# A helical minibinder at the surface of a DUF4160 protein

A tyrosine, lying just ahead of a histidine-rich stretch of loop, marks the binding site on the target, a DUF4160 domain-containing protein from Chloroflexota. Its partner is an 80-residue minibinder. All structures and binding outcomes described here are computed predictions, and none comes from an assay.

Target sequence: MSPTVLRDKGYRFVIYTHDHEPAHVHVMKAENEAVVDIRPDVSLRNNYGFKSREIKDILQITEDNVEYLRDEWDRIHADE

Starting binder: MSLREQVEEILRRMARELLRRLREEAESEDAKDEIMEEVHREMFRAAMRYYRQNGGISEEEADELISLIQQLVDAAMAAA

The predicted pose of the binder on its target:
Amino acid sequence: MSPTVLRDKGYRFVIYTHDHEPAHVHVMKAENEAVVDIRPDVSLRNNYGFKSREIKDILQITEDNVEYLRDEWDRIHADE
Amino acid sequence: MSLREQVEEILRRMARELLRRLREEAESEDAKDEIMEEVHREMFRAAMRYYRQNGGISEEEADELISLIQQLVDAAMAAA
């Protein structure tokens, strides 16, 4: 099962089984990574390499898909 | 040794170092999480850099890479 839960505009959204609360996603493109919290609100936790415009895109995509990403987080961590 | 096999060897070495750090350096669950997140990000970045330097990576190879990183990190966390 691939940890990639969403792809959009070349960004990969990844939720790992070993990730712990608070709920978040890893957003990856090329060598760059951002960590975005998705509960209770969408907010940037860390930025490793993305430019400001890319972060704006990432946060918009995250917000637009936030209910799906929260459901995926809960599904992946249901037995914890 | 193929490019994929070379990347896998790099990642397995990094996972062994993760396990060593979890056992020898982590004094709390928070410290374990910090070490895990740092090493996980380093694994992803190192692998992507290696692929970029050696002809690039397909979408399928990126999915396989992310899955392998999850497997290795999960195993290290469980063994610690």

The tyrosine, target Tyr16, meets both helix 2 and helix 3 of the binder. Helix 2 stretches from target His18 and His20 past Met28 to Glu31, while helix 3 sets acidic side chains against target Arg7 and Arg12. Each mutant is made from, and compared with, the baseline, meaning the best design so far.

## 1. Position 62

With valine in place of Ala62, predicted affinity increases. On helix 3, alanine only grazes target Arg12, whereas valine rests against it. The added methyl groups probably fill a gap beside the arginine, whose hydrocarbon stem offers a nonpolar surface. Val62 enters the baseline.

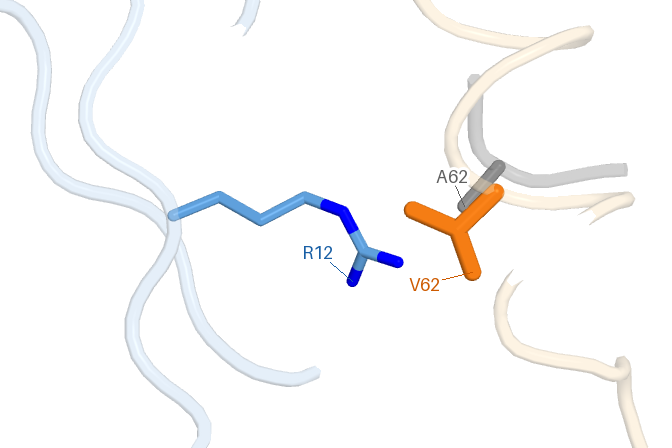
Valine in place of Ala62 beside target Arg12, with the old side chain gray, the new one orange and target residues blue. Throughout, dashed lines are the polar contacts of just the one model drawn; the text counts only contacts that most of the models share.

## 2. Positions 41, 49, 52 and 59

Lysine in place of Arg41, glutamine in place of Arg49, leucine in place of Arg52 and tryptophan in place of Glu59 are together strongly disfavored by the calculation. Binder residues 49 and 52 still touch target Glu31, and residue 59 still touches target Arg12, but their salt bridges disappear. Lys41 also loses contact with target Glu33. Packing seems a poor substitute for charge pairing here, although no edit is isolated.

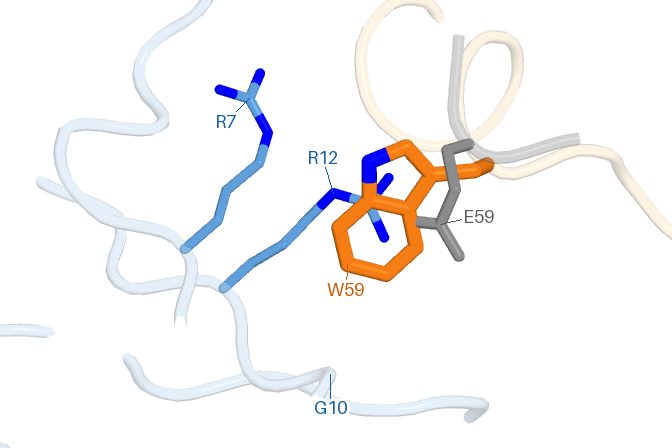
Tryptophan in place of Glu59, with target Arg7, Gly10 and Arg12.

## 3. Positions 33, 40, 44 and 59

Phenylalanine in place of Asp33, asparagine in place of His40, glycine in place of Phe44 and tryptophan in place of Glu59 are predicted to destabilize the complex severely. The binder cannot be placed reliably, so its new contacts are unknown. The original residues engage target His20, Tyr16, Met28 and Arg12, respectively, and glycine may also weaken helix 2.

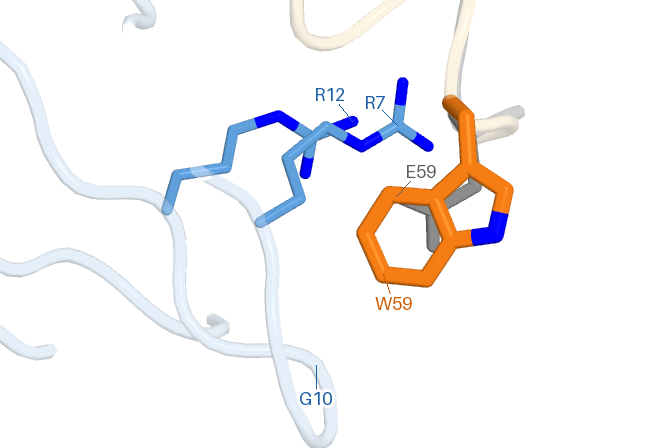
Tryptophan in place of Glu59, laid onto the baseline pose near target Arg7, Gly10 and Arg12.

## 4. Positions 44 and 62

With arginine in place of Phe44 and leucine in place of Val62, predicted affinity decreases sharply. Arg44 stays against target Met28, hydrogen-bonds to the backbone from Ala30 to Asn32 and pairs with target Glu33. Leu62 remains on target Arg12, while binder Asp74 loses its bond to target His18. These contacts hardly explain the decline, though stripping water from the new charge may be costly.

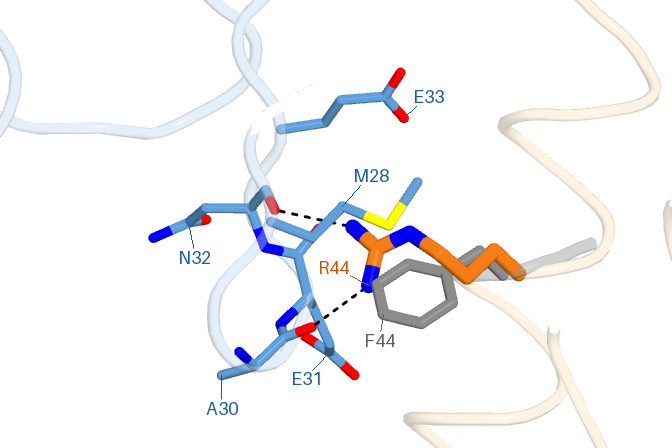
Arginine in place of Phe44, with target Met28 and Ala30 through Glu33.

## 5. Positions 41, 63, 67 and 70

A mutant with tryptophan in place of Arg41, tyrosine in place of Asp63, valine in place of Ser67 and methionine in place of Gln70 is heavily disfavored by the calculation. No trustworthy binding geometry emerges. In the baseline, Asp63 pairs with target Arg7 and Arg12, and Gln70 bonds to the backbone of target Thr17. Removing these polar anchors plausibly contributes.

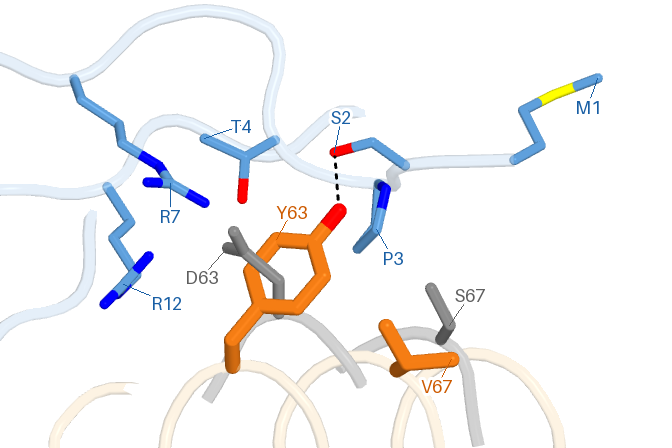
Tyrosine in place of Asp63 and valine in place of Ser67, with target Met1 through Thr4, Arg7 and Arg12.

## 6. Position 41

Histidine in place of Arg41 is predicted to destabilize the complex. From helix 2, arginine lies against target Glu33 and Tyr48. Histidine keeps the tyrosine contact and hydrogen-bonds to the glutamate. In this setting, the new bond may not repay the loss of a long, positive side chain near an acid.

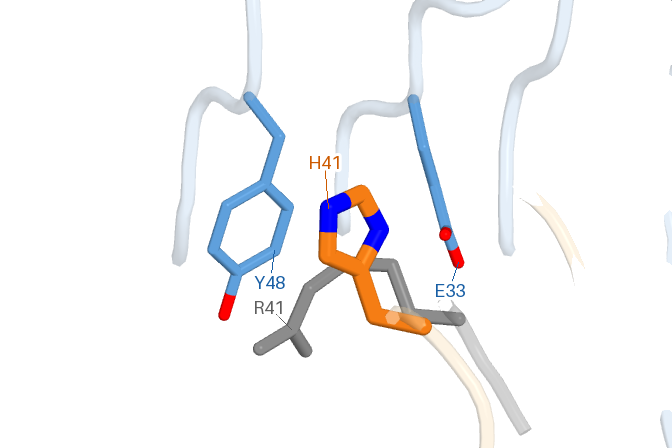
Histidine in place of Arg41, with target Glu33 and Tyr48.

## 7. Positions 41, 45, 59 and 70

Given histidine in place of Arg41, lysine in place of Arg45, aspartate in place of Glu59 and glutamate in place of Gln70, predicted affinity decreases steeply. His41 behaves as before, and binder residues 45 and 59 keep their contacts. Glu70 hydrogen-bonds to target Thr17 but leaves Pro3. Its charge beside target Tyr16 may add to the cost of His41.

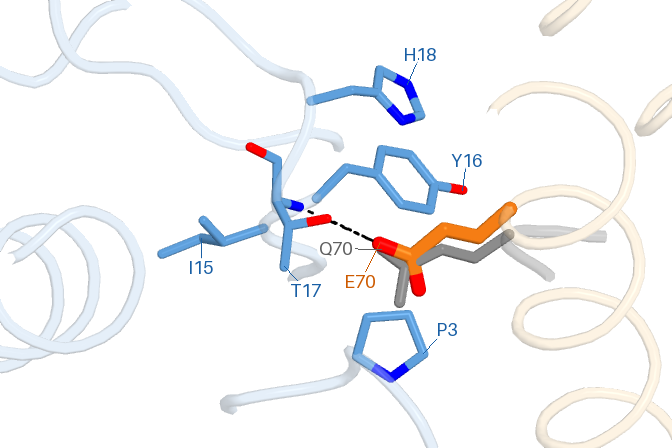
Glutamate in place of Gln70, with target Pro3 and Ile15 through His18.

## 8. Positions 33, 37, 44 and 59

Tyrosine in place of Asp33, phenylalanine in place of Glu37, tyrosine in place of Phe44 and aspartate in place of Glu59 are jointly favored by the calculation. Tyr33 trades a hydrogen bond for packing against target His20. Phe37 removes a negative charge near target Asp19 and settles on His26. Tyr44 keeps target Met28, gains Glu31 and bonds to the Ala30 backbone, while Asp59 preserves the pairing with target Arg12.

Relief of repulsion and broader aromatic contact are both plausible causes, but their shares cannot be separated. All four edits are carried forward.

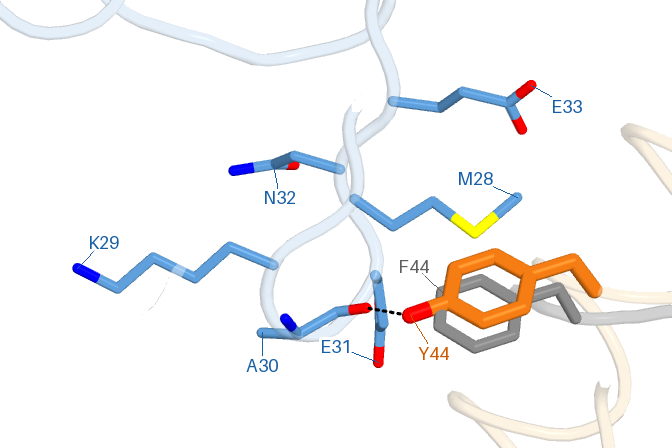
Tyrosine in place of Phe44, with target Met28 through Glu33.

## 9. Positions 37 and 63

Aspartate in place of Phe37 and tyrosine in place of Asp63 are predicted to destabilize the complex greatly. Asp37 gives up target His26 and returns a like charge to the vicinity of Asp19. Tyr63 reaches target Ser2 and Thr4 but forfeits the salt bridges to Arg7 and Arg12. Both edits appear to worsen the electrostatic match.

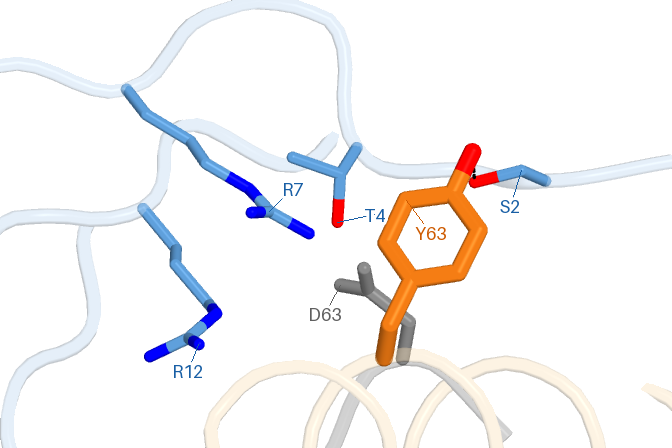
Tyrosine in place of Asp63, with target Ser2, Thr4, Arg7 and Arg12.

## 10. Position 40

Tyrosine in place of His40 is disfavored by the calculation. The histidine, on helix 2, touches target Tyr16 and His26 and hydrogen-bonds to His18. Tyrosine retains only Tyr16. Binder Ile69 and Val73 lose their packing as well, despite gains elsewhere, which suggests that the larger ring crowds helix 3.

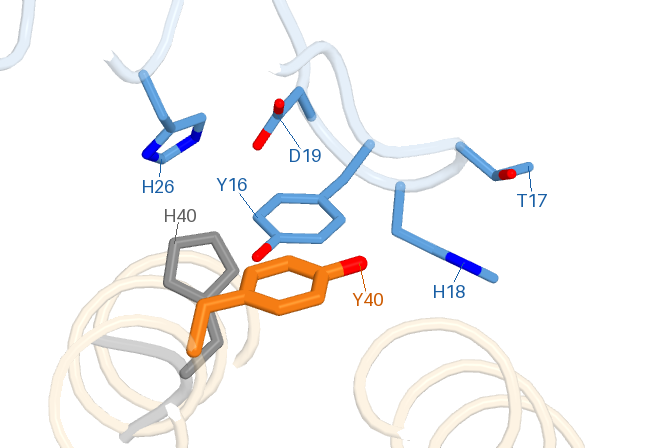
Tyrosine in place of His40, with target Tyr16 through Asp19 and His26.

## 11. Positions 37, 48, 52 and 70

With methionine in place of Phe37, leucine in place of Met48, lysine in place of Arg52 and arginine in place of Gln70, predicted affinity decreases sharply. Leu48 and Lys52 preserve most of their contacts, but Met37 scarcely reaches target His26. Arg70 gains a salt bridge to target Asp19 while losing Pro3 and the Thr17 side chain. Helix 2 also loses contacts with target His18, so the new ion pair apparently cannot offset a looser fit.

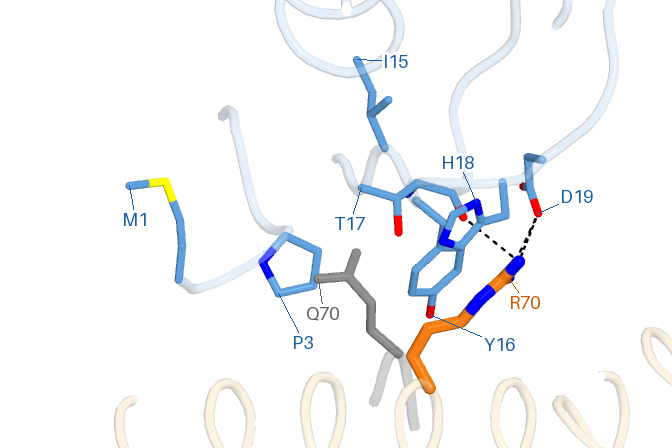
Arginine in place of Gln70, with target Pro3, Tyr16, Thr17 and Asp19.

## 12. Position 33

Tryptophan in place of Tyr33 is predicted to destabilize the complex. Either ring lies against target His20, and no other contact changes, so the contacts leave this preference unexplained.

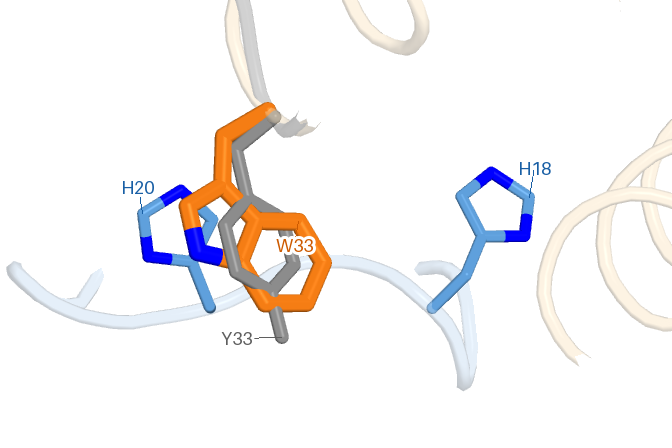
Tryptophan in place of Tyr33, with target His18 and His20.

## 13. Positions 40 and 67

Tyrosine in place of His40, combined with glutamate in place of Ser67, is disfavored by the calculation. Glu67 makes firmer contact with target Ser2 than serine does, but binder Asp63 loses its bond to target Thr4. Tyr40 again surrenders target His18 and His26, and judging by mutant 10 it could account for the result alone.

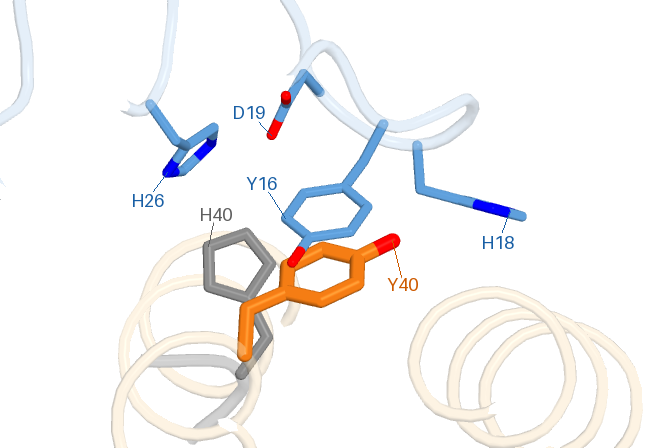
Tyrosine in place of His40, with target Tyr16, His18, Asp19 and His26.

## 14. Positions 40, 52, 59 and 62

Lysine in place of His40, histidine in place of Arg52, tryptophan in place of Asp59 and glutamate in place of Val62 are predicted to destabilize the complex severely. Lys40 pairs with target Glu33 and Glu62 with target Arg12, but residues 52 and 59 lose their salt bridges. The binder shifts, shedding contacts with target His18, His20 and His26. The rearranged charges may draw helix 2 out of register.

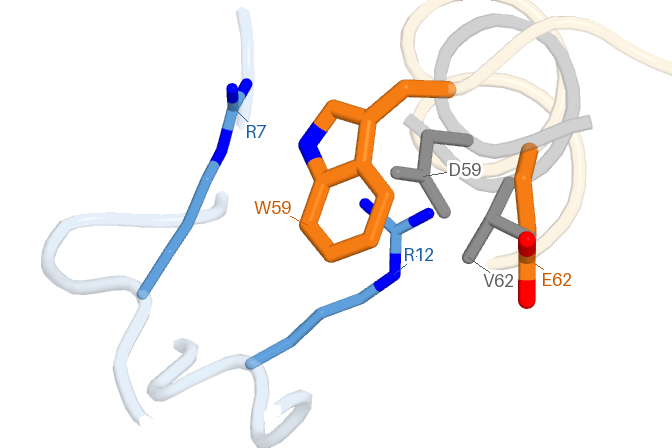
Tryptophan in place of Asp59 and glutamate in place of Val62, with target Arg7 and Arg12.

## 15. Position 37

With asparagine in place of Phe37, predicted affinity decreases. The small amide leaves target His26 and only brushes Asp19, while binder His40 and Ile66 also lose packing. Because asparagine is neutral, the phenyl ring seems to offer more than the mere absence of an acid.

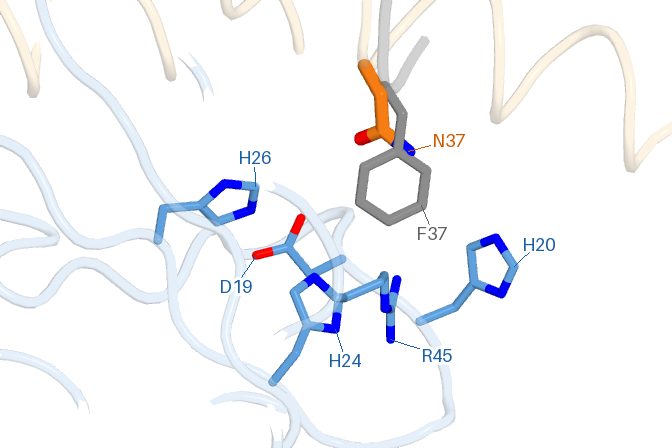
Asparagine in place of Phe37, with target Asp19, His20, His24, His26 and Arg45.

## 16. Positions 40 and 41

Threonine in place of His40 and histidine in place of Arg41 are predicted to stabilize the complex. Thr40 releases target His26 but keeps the Tyr16 contact and His18 hydrogen bond. His41 bonds to target Glu33 while packing against both it and Tyr48, and binder Phe37 now reaches target Asn46.

His41 alone is disfavored in mutant 6, so either threonine outweighs its cost or the altered neighbors make histidine a better fit. Both edits join the baseline.

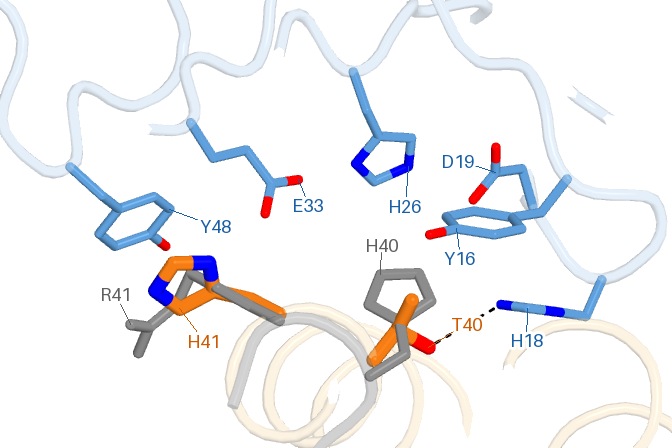
Threonine in place of His40 and histidine in place of Arg41, with target Tyr16, His18, His26, Glu33 and Tyr48.

## 17. Position 74

Threonine in place of Asp74 leaves predicted affinity essentially unchanged. Aspartate hydrogen-bonds to target Thr17, whereas threonine only skims Thr17 and His18. This bond from the far end of helix 3 appears to add little. The baseline keeps Asp74.

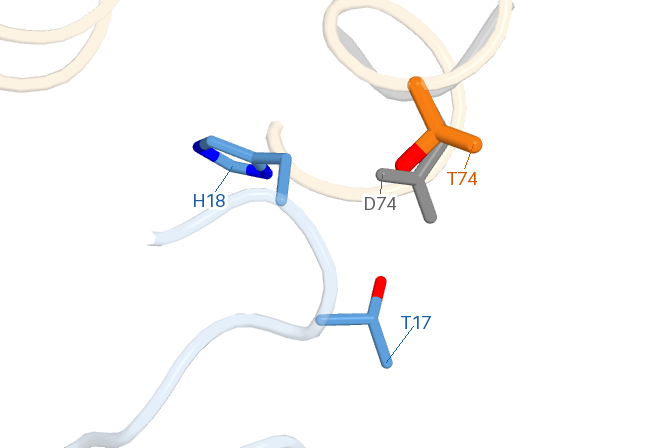
Threonine in place of Asp74, with target Thr17 and His18.

## 18. Positions 33 and 48

Glutamate in place of Tyr33 and isoleucine in place of Met48 are disfavored by the calculation. The glutamate still touches target His20, but Ile48 keeps only target Glu31 and loses Ala30. Binder Thr40 also loses its bond to target His18. The missing ring, the shorter reach of isoleucine, or both may be responsible.

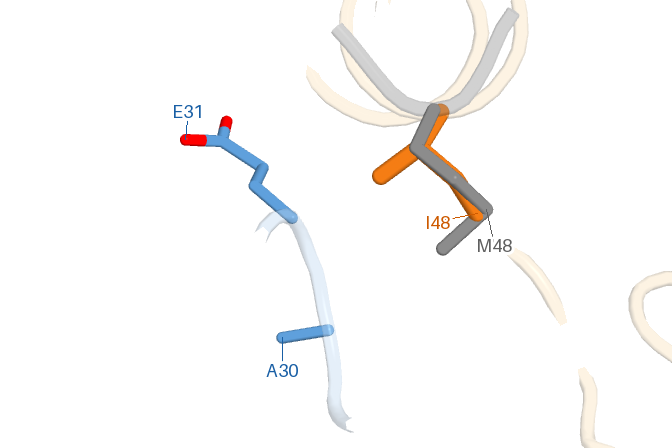
Isoleucine in place of Met48, with target Ala30 and Glu31.

## What the target wants from a binder

The best design is mutant 16, which also carries the edits of mutants 1 and 8. Its interface is modelled with confidence, and its predicted affinity is far above that of the starting binder.

Final binder: MSLREQVEEILRRMARELLRRLREEAESEDAKYEIMFEVTHEMYRAAMRYYRQNGGISDEEVDELISLIQQLVDAAMAAA

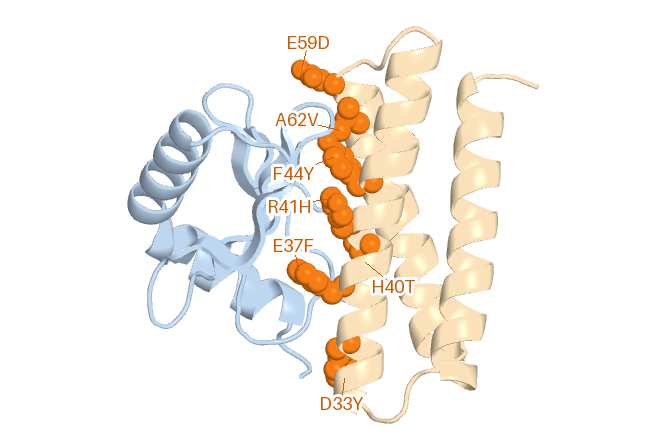
The final complex, with the target pale blue, the binder pale orange and side chains that differ from the start as orange spheres.

On helix 2, the predictions favor aromatic rings against the target's histidines: Tyr33 on His20 and Phe37 on His26. Position 40 suits a modest polar side chain that touches target Tyr16 and bonds to His18, with threonine alongside His41 the best pairing tried. Tyr44 and Met48 cover target Met28 and Ala30, and Arg49 and Arg52 complement target Glu31.

On helix 3, they favor acids at 59 and 63 facing target Arg7 and Arg12, with a compact, nonpolar valine at 62. Neutral Gln70 links target Pro3, Tyr16 and Thr17. Ile66, Ile69 and Val73 supply nonpolar packing, though no mutant tests them.

The calculation disfavors an acid or small amide at 37, tyrosine at 40 and tryptophan at 33. On the weaker evidence of combined edits, it also argues against placing a charge at 44 or 70, or giving up the salt bridges to target Arg7, Arg12 and Glu31.